User: The starting design is a 70-residue minibinder against a HIT domain-containing protein. How does it sit on the target?

Target: MDCLFCKIINGEVPAQVVYEDKSVLAFLDLFPSNPGHVLVVPKKHCENLLDASGEDLRSLISVIPKIATAALKSVECEGFNLAVNNGQVAGQVIPHLHFHIVPRIEGDGHELFHGTRAKVEDLEEIKEKLRRNLSA

Starting design: NDNEIIKINADGKIYEMTRGEWEGYKEYVELLMKDAGYKDPSKEEIEDIAKFAVELFYDQFKEIMKRLAQ

Modelled complex:
Amino acid sequence: MDCLFCKIINGEVPAQVVYEDKSVLAFLDLFPSNPGHVLVVPKKHCENLLDASGEDLRSLISVIPKIATAALKSVECEGFNLAVNNGQVAGQVIPHLHFHIVPRIEGDGHELFHGTRAKVEDLEEIKEKLRRNLSA
Amino acid sequence: NDNEIIKINADGKIYEMTRGEWEGYKEYVELLMKDAGYKDPSKEEIEDIAKFAVELFYDQFKEIMKRLAQ
């Protein structure tokens, strides 16, 4: 498999590694959104959140708070975003699951999702569709 | 020739690597840039970042290449 993140995990491409265990590797984003931007990846290749095994997901979520805490202390900031882009339409270019830990500073200029008030009938319709698909 | 030794000038410092290593690493830089939100990075932008990365990672890169050459 010709995956950049697999090559980083296997030691074939260099990275600024900040955490490693049997299941997880974390390294600095070379193009940080803010100082301390960390990428956290499963060592076992999977393309996105939907492809990951439950075991890999548990391994990831169990260490992310520790890595985030270290990042916040290192850059002296008080909050962070945890984000994952799943699929090309959501901005994923490298097809290996990677979580972003992005430390945030008031006024840093990064935008969050912005929503608008929904119509009641649209909410009822989506609710029923989701419930059907989740009970399958 | 992918085995040809070339010289990379990164901010006035000279680093040596094979042509294959250099070209391969520029491809990785392009992917990282696109994943970070760059739509169409120019060849100049890619090369500038690759030179920065060579300076940053040179010792790691040489160690990796020694292992892969076997």
């Amino acid at each position: 498999m010709d995956c950049l993140f697999c090559k980083i995990i296997n030691g074939e491409v260099p990275a600024q590694v900040v955490y490693e265990d049997k299941s997880v590797l974390a390294f600095l984003d070379l193009f940080p959104s803010n100082p301390g931007h960390v990428l956290v990846v499963p060592k076992k290749h999977c393309e996105n959140l939907l492809d990951a095994s439950g075991e890999d997901l548990r391994s990831l979520i169990s260490v992310i708070p520790k890595i985030a805490t270290a990042a916040l202390k290192s850059v002296e900031c008080e909050g962070f975003n945890l984000a994952v882009n799943n699929g090309q339409v959501a901005g994923q270019v490298i097809p290996h699951l990677h979580f972003h830990i992005v430390p945030r500073i008031e006024g840093d200029g990064h935008e969050l999702f912005h929503g608008t008030r929904a119509k009641v009938e649209d909410l009822e319709e989506i609710k029923e569709k989701l419930r059907r698909n989740l009970s399958a | 020739n992918d085995n040809e030794i070339i010289k990379i000038n990164a901010d006035g410092k000279i680093y040596e690597m094979t042509r294959g290593e250099w070209e391969g690493y520029k491809e990785y830089v392009e992917l990282l840039m696109k994943d970070a939100g760059y739509k169409d990075p120019s060849k100049e932008e890619i090369e500038d970042i690759a030179k920065f990365a060579v300076e940053l990672f040179y010792d790691q890169f040489k160690e990796i290449m020694k292992r892969l050459a076997q």

Advisor: No binder here has been made or tested; all structures and outcomes are computed. Binder helix 1 lies against target Leu4, Phe31 and the loop carrying Val93 and Ile94, where binder Asp35 forms hydrogen bonds. Helix 2 follows the target loop from Gly11 to Gln16. Each mutant is compared with the parent sequence, meaning the best design so far.

User: Binder Ile49, in helix 2, rests against target Phe31. Is p.Ile49Asn predicted to improve or worsen binding?

Advisor: It improves predicted binding greatly, and this mutant becomes the parent sequence. Asn49 still meets Phe31. Elsewhere, binder Tyr28 gains a hydrogen bond to the target Pro14 backbone, and binder Ile64 loses target Gly11. A small polar side chain may suit position 49, but the contacts there do not explain the gain.

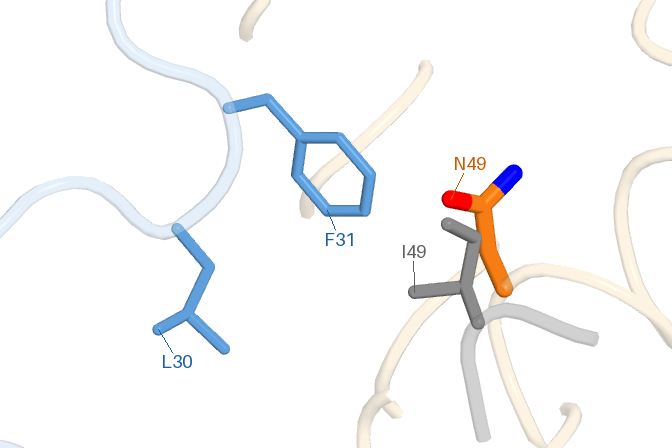
The p.Ile49Asn site, with the old side chain gray, the new one orange, and target Leu30 and Phe31 blue. Throughout, dashed lines are the polar contacts of just the one model drawn; the description keeps to bonds found in a majority of the models.

User: Binder Ile64, in helix 2, covers target Glu12, Val13 and Pro14. Does p.Ile64Tyr sacrifice modelled binding strength?

Advisor: Yes, a great deal of predicted strength is lost. Tyr64 touches only target Gly11 and Glu12. Binder Phe61 also leaves target Pro14, and binder Arg67 loses its hydrogen bond to the Gly11 backbone. The ring is probably too bulky to lie snugly against this loop.

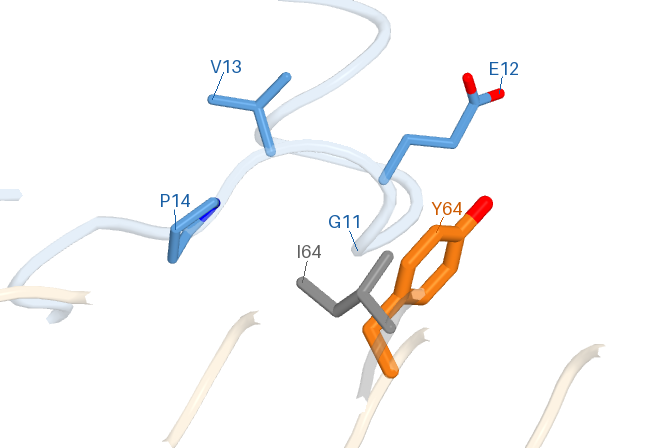
The p.Ile64Tyr site beside target Gly11 through Pro14.

User: Binder Tyr28, in helix 1, touches target Leu4, Val13 and Leu30 and bonds to the Pro14 backbone. Binder Phe61, in helix 2, also meets Pro14. Would p.Tyr28Met + p.Phe61Met be expected to hurt binding?

Advisor: No, it is predicted to help, and both mutations are carried forward. Met28 keeps Leu4 and Met61 keeps Pro14, while binder Ala36 loses target Phe31. Flexible nonpolar chains may settle more easily than rings here, though neither mutation can be credited alone.

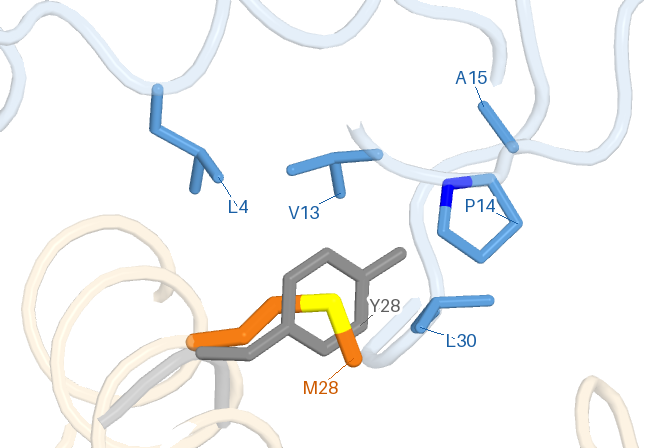
The p.Tyr28Met site with target Leu4, Val13, Pro14 and Leu30.

User: In helix 2, binder Leu56 touches target Gln16, and binder Gln60 touches target Pro14. With p.Leu56His + p.Gln60Phe, does the modelled binder become less sticky?

Advisor: Yes, far less sticky by prediction, so the parent sequence stays. The mutant cannot be placed reliably on the target, which leaves its contacts, and each mutation's share of the loss, unknown.

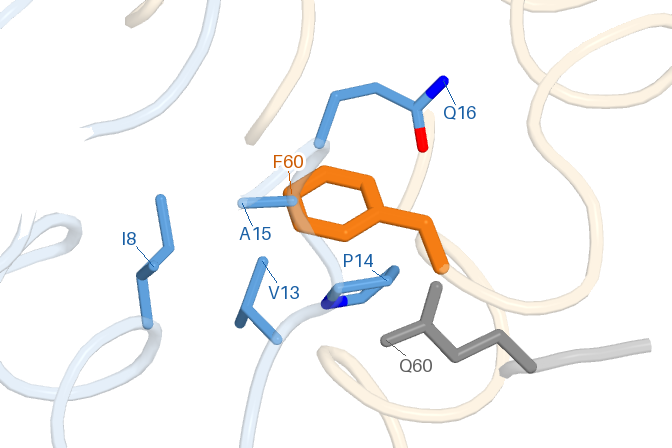
The p.Gln60Phe site, with the mutant overlaid on the parent sequence's pose, near target Pro14 and Gln16.

User: Binder Leu32, in helix 1, nestles among target Leu4, Phe5, Leu30 and Phe31. Is p.Leu32Met a predicted upgrade over the parent sequence?

Advisor: No, it computes as a sideways move and is not kept. Met32 loses Leu30 but holds the rest, so another nonpolar chain of similar size seems to serve this greasy patch about equally well.

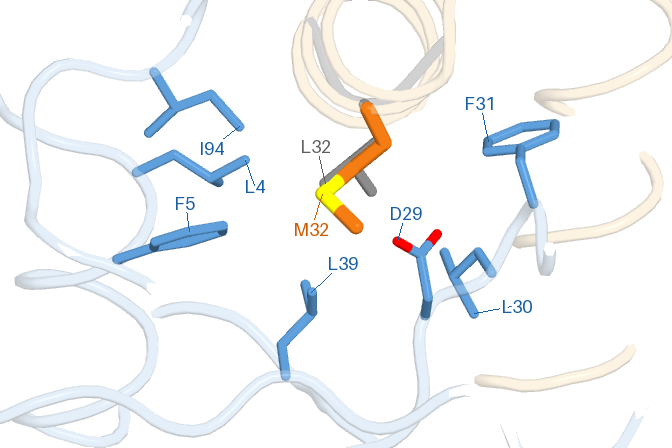
The p.Leu32Met site among target Leu4, Phe5, Leu30 and Phe31.

User: In helix 1, binder Gly24 has no stable contact, and binder Lys34 leans on target Val93. Does p.Gly24Ile + p.Lys34Met make a weaker predicted binder?

Advisor: No, a stronger one is predicted, and it becomes the parent sequence. Ile24 just grazes target Val13, and Met34 stays on Val93. Binder Ile64 regains target Gly11, and binder Leu68 reaches target Glu12. Replacing glycine may steady the helix, and methionine may suit the nonpolar valine, but this mutant cannot separate those effects.

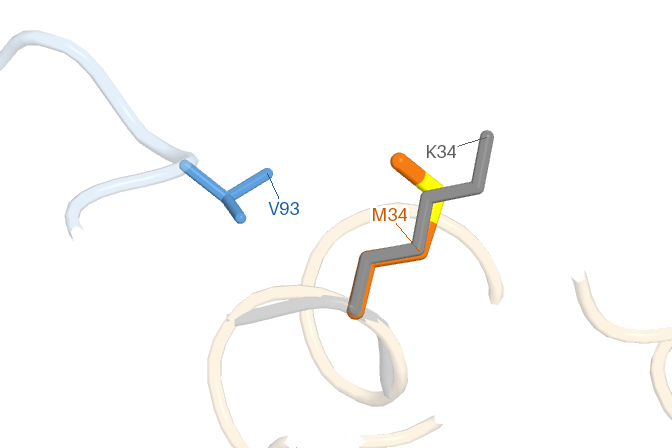
The p.Lys34Met site beside target Val93.

User: Binder Phe52, in helix 2, only brushes target Leu30. Does p.Phe52Tyr improve or worsen computed binding?

Advisor: Neither; the prediction looks neutral, and Phe52 stays. Tyr52 makes no lasting contact with the target, which suggests that the light touch contributes little.

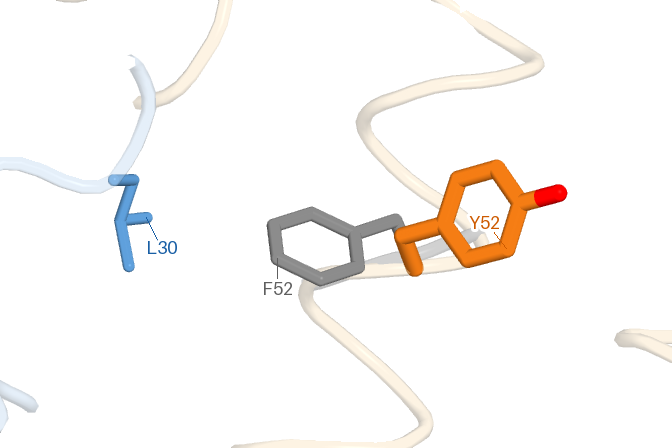
The p.Phe52Tyr site near target Leu30.

User: Binder Phe57, in helix 2, spans target Pro14, Ala15, Gln16 and Leu30, while binder Ile64 covers target Gly11 through Pro14. Does p.Phe57Trp + p.Ile64Glu cost predicted strength?

Advisor: Yes, the predicted cost is large. Trp57 keeps Pro14, Ala15 and Leu30 and hydrogen-bonds to Gln16, but Glu64 touches only target Glu12. Binder Phe52 gains Leu30, while binder Leu32, Arg67 and Leu68 lose target Phe5, Gly11 and Glu12, respectively. Trading nonpolar cover for a negative charge beside Glu12 is a plausible cause, though the larger ring may contribute.

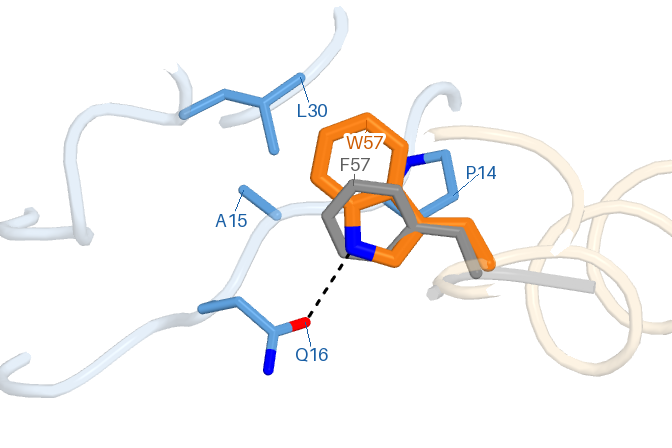
The p.Phe57Trp site with target Pro14, Ala15, Gln16 and Leu30.

User: Binder Met34 touches target Val93, and binder Glu55, in helix 2, has no regular partner on the target. Would p.Met34Lys + p.Glu55Gln hurt modelled binding?

Advisor: No, no real effect is predicted, and the parent sequence stands. Lys34 still meets Val93, presumably through its hydrocarbon stem, and Gln55 stays clear. This hints that binder Ile24 matters more than Met34 in their joint gain, although the accompanying mutation prevents a clean comparison.

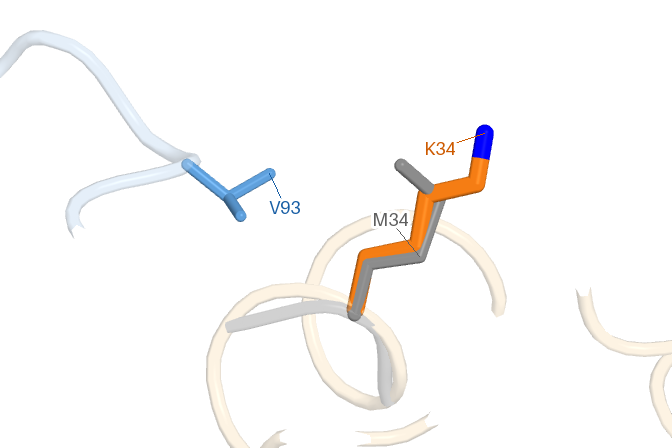
The p.Met34Lys site beside target Val93.

User: Binder Glu27, in helix 1, makes no consistent contact. With p.Glu27Trp, is the binder expected to become less sticky?

Advisor: No, it is predicted to be about equally sticky, so Glu27 stays. Trp27 reaches target Asp2, Leu4 and Lys7. These added contacts may be too exposed to water to bring a benefit.

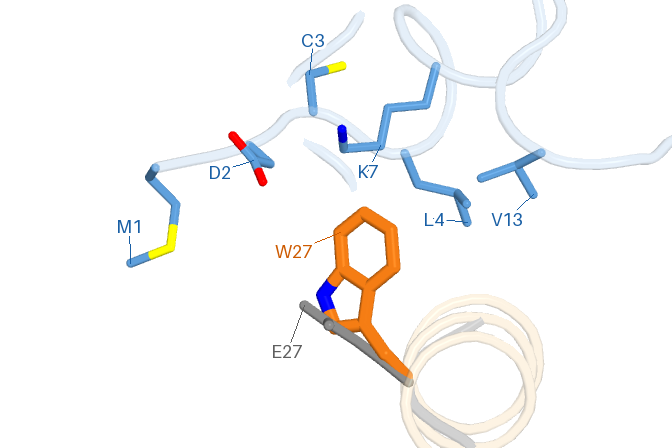
The p.Glu27Trp site with target Asp2, Leu4 and Lys7.

User: Binder Asp35, in helix 1, lies against target Val93 and Ile94, hydrogen-bonding to their backbone and to target His98. Is p.Asp35Glu an upgrade for predicted binding?

Advisor: No, the prediction is level, and Asp35 remains. Glu35 preserves those interactions and also presses against His98. The site apparently accepts a longer chain that still delivers a carboxylate to the backbone amides.

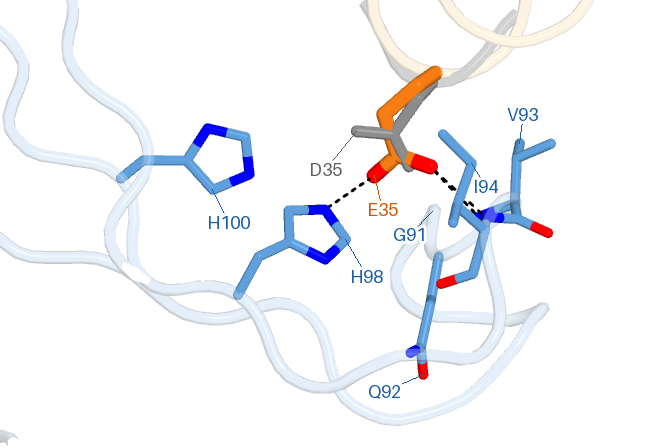
The p.Asp35Glu site with target Val93, Ile94 and His98.

User: Binder Phe57 lies across target Pro14, Ala15, Gln16 and Leu30. Does p.Phe57Glu weaken the modelled binder?

Advisor: No, predicted binding is essentially unchanged, and Phe57 stays. Glu57 touches Pro14 and hydrogen-bonds to Gln16, while binder Gln60 gains a hydrogen bond to the Ala15 backbone. These polar interactions may offset the lost ring packing.

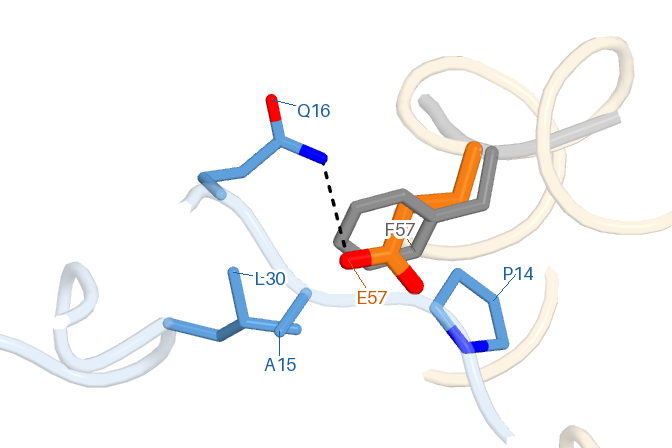
The p.Phe57Glu site with target Pro14, Ala15, Gln16 and Leu30.

User: Binder Asp35 bonds to target His98 and the backbone of Val93 and Ile94. Does p.Asp35Phe improve or worsen predicted binding?

Advisor: It worsens predicted binding sharply. Phe35 touches target Phe5, Leu39, Val93, Ile94, His98 and His100, but the hydrogen bonds are gone. Binder Met28, Leu32 and Met34 also lose target Leu4, Phe5 and Val93, respectively. The ring probably covers polar groups without satisfying them and nudges helix 1 aside.

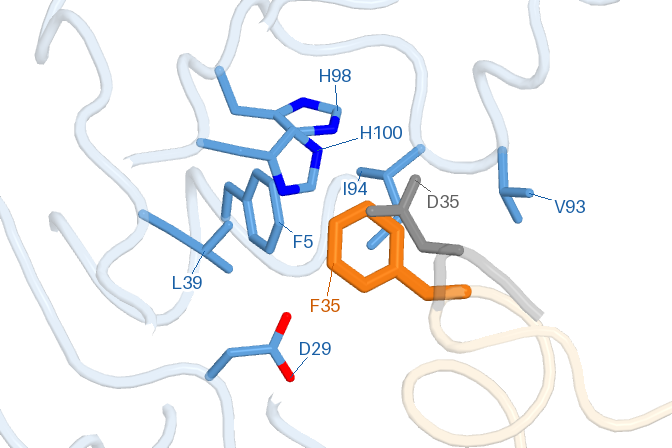
The p.Asp35Phe site among target Phe5, Val93, Ile94, His98 and His100.

User: Binder Asn49 rests on target Phe31. Does p.Asn49Ile, restoring the starting residue, sacrifice computed strength?

Advisor: Yes, predicted strength falls, so Asn49 stays. Ile49 touches Phe31 too, leaving the contacts uninformative. The preference for asparagine persists with binder Tyr28 gone, so it cannot rest solely on that tyrosine's hydrogen bond.

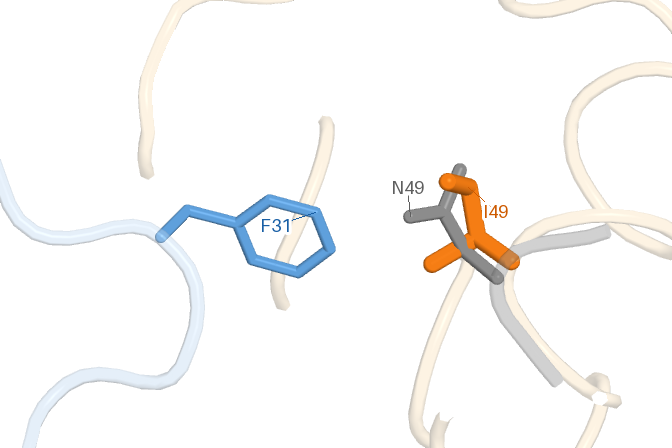
The p.Asn49Ile site beside target Phe31.

User: Binder Leu31, in helix 1, bridges target Leu4 and Ile94. Would p.Leu31Ile hurt how the modelled binder sticks?

Advisor: No, little effect is expected, and Leu31 stays. Ile31 keeps both partners. Binder Leu32 loses target Phe5, binder Met34 loses target Val93, and binder Asp35 gives up its Val93 hydrogen bond while nearing the like-charged target Asp29. The interface seems to absorb these shifts, perhaps because the nonpolar bridge survives.

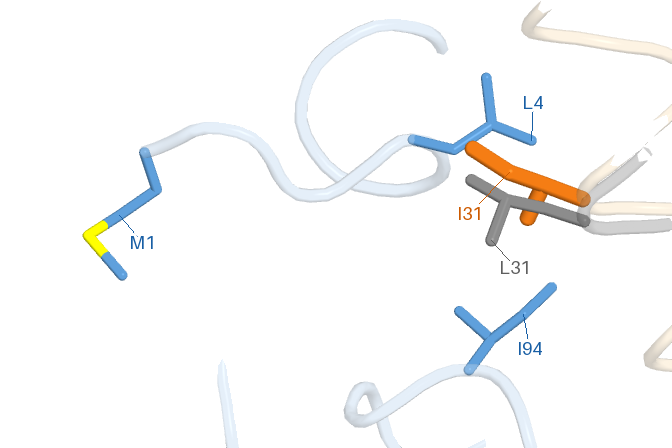
The p.Leu31Ile site with target Met1, Leu4 and Ile94.

User: Binder Leu31 touches target Leu4 and Ile94, and binder Asp35 bonds to target Val93, Ile94 and His98. With p.Leu31Lys + p.Asp35Ile, is the binder predicted to be less sticky?

Advisor: Yes, much less sticky in the prediction. Lys31 keeps only Leu4, and Ile35 meets target Phe5 and Ile94 without hydrogen bonds. Binder Met28 gains target Pro14, but binder Leu32 and Leu68 lose target Phe5 and Glu12. Losing the carboxylate would fit the other results at position 35, though lysine in a nonpolar spot may also cost.

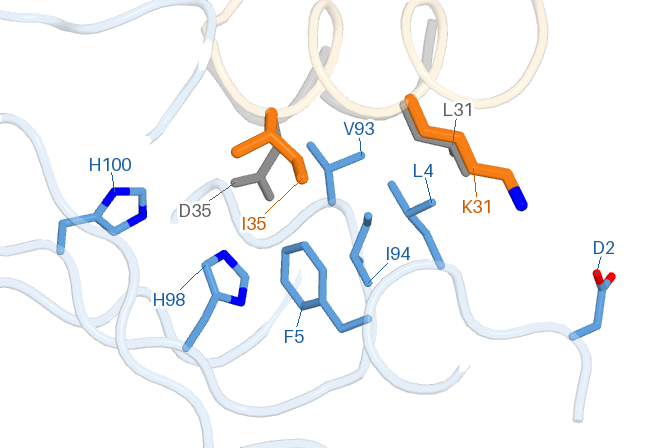
The p.Leu31Lys + p.Asp35Ile sites with target Leu4, Phe5, Val93, Ile94 and His98.

User: Binder Phe57 covers target Pro14 through Gln16 and Leu30, and binder Leu68, late in helix 2, touches target Glu12. Is p.Phe57Tyr + p.Leu68Ile a computed upgrade?

Advisor: No, it is a predicted downgrade. Tyr57 loses Leu30 but hydrogen-bonds to the Gln16 backbone, and Ile68 keeps Glu12. Binder Val29 and Phe52 gain target Phe31 and Leu30, respectively. The contacts offer no clear cause, since glutamate at position 57 also gives up Leu30 without penalty.

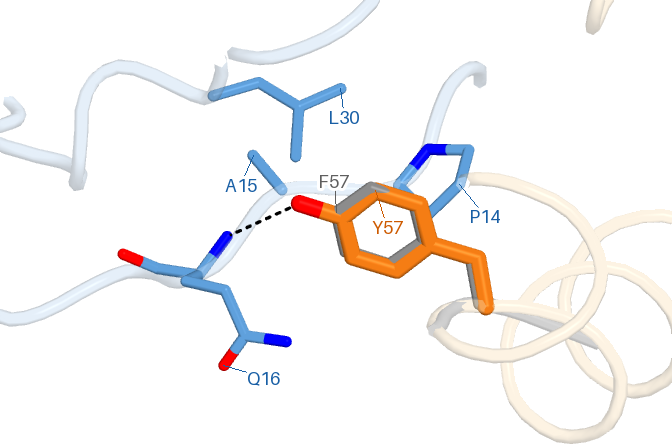
The p.Phe57Tyr site with target Pro14, Ala15, Gln16 and Leu30.

User: Binder Glu27 has no firm contact, and binder Asn49 meets target Phe31. Does p.Glu27Lys + p.Asn49Thr give a weaker modelled binder?

Advisor: Yes, a weaker one is predicted. Lys27 finds no stable partner, Thr49 stays on Phe31, and binder Leu68 loses target Glu12. Threonine, like isoleucine, branches next to the backbone, which may suit this helical position poorly, but the charge reversal at 27 could also matter.

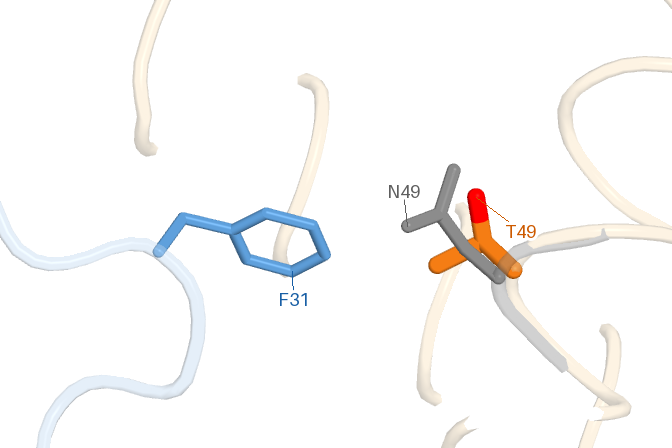
The p.Asn49Thr site beside target Phe31.

User: In helix 2, binder Gln60 touches target Pro14, and binder Arg67 bonds to the target Gly11 backbone. Does p.Gln60Lys + p.Arg67Lys improve or worsen expected binding?

Advisor: Neither; it computes as neutral and is not kept. Lys60 holds Pro14, while Lys67 has no lasting contact, suggesting that the Gly11 hydrogen bond is dispensable.

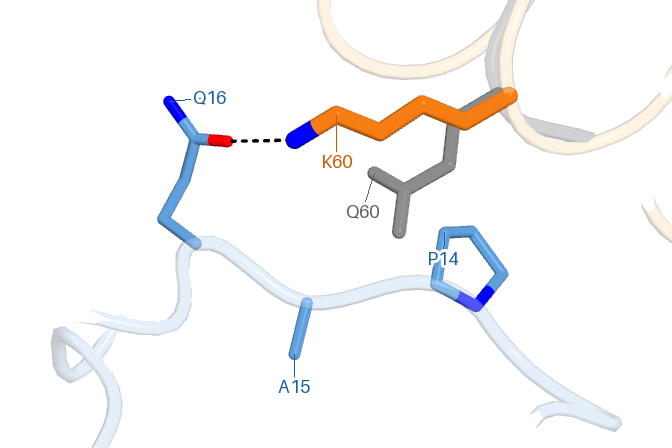
The p.Gln60Lys site with target Pro14, Ala15 and Gln16.

User: Which design comes out best overall?

Advisor: It is the one carrying p.Gly24Ile + p.Tyr28Met + p.Lys34Met + p.Ile49Asn + p.Phe61Met. Its predicted binding is far better than the starting design's, and its interface is modelled with confidence.

Final design: NDNEIIKINADGKIYEMTRGEWEIYKEMVELLMMDAGYKDPSKEEIEDNAKFAVELFYDQMKEIMKRLAQ

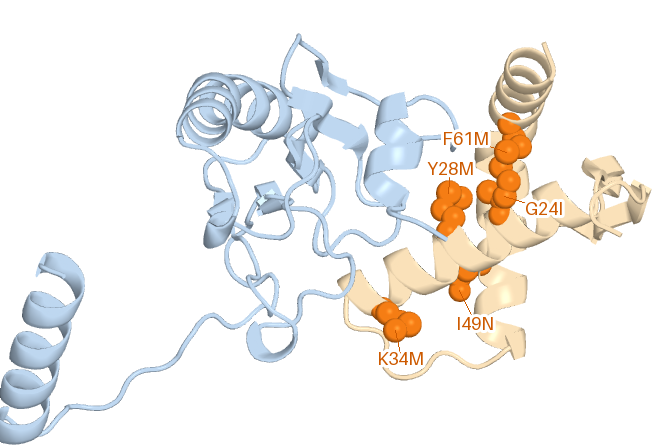
The whole final complex, with the target pale blue, the binder pale orange, and side chains that differ from the start as orange spheres.

User: What does this target want from a binder?

Advisor: The predictions favor a carboxylate at binder position 35, either aspartate or glutamate, facing target His98 and the backbone of Val93 and Ile94. Nearby, they favor medium nonpolar chains at binder 31 and 32, over the patch around target Leu4. On helix 2, they favor asparagine at 49 against target Phe31 and isoleucine at 64 across target Gly11 through Pro14. Binder Met28 with Met61, and Ile24 with Met34, are favored as pairs.

Binder positions 27, 52 and 67 appear more forgiving, and 57 accepts either phenylalanine's packing or glutamate's hydrogen bonding. The predictions argue against nonpolar replacements at 35, a bulky ring or probably an acid at 64, and isoleucine or possibly threonine at 49. They also disfavor the binder pairs His56 with Phe60 and Tyr57 with Ile68. Extra contacts alone bring no reliable predicted gain, least of all when they replace the hydrogen bonds at position 35.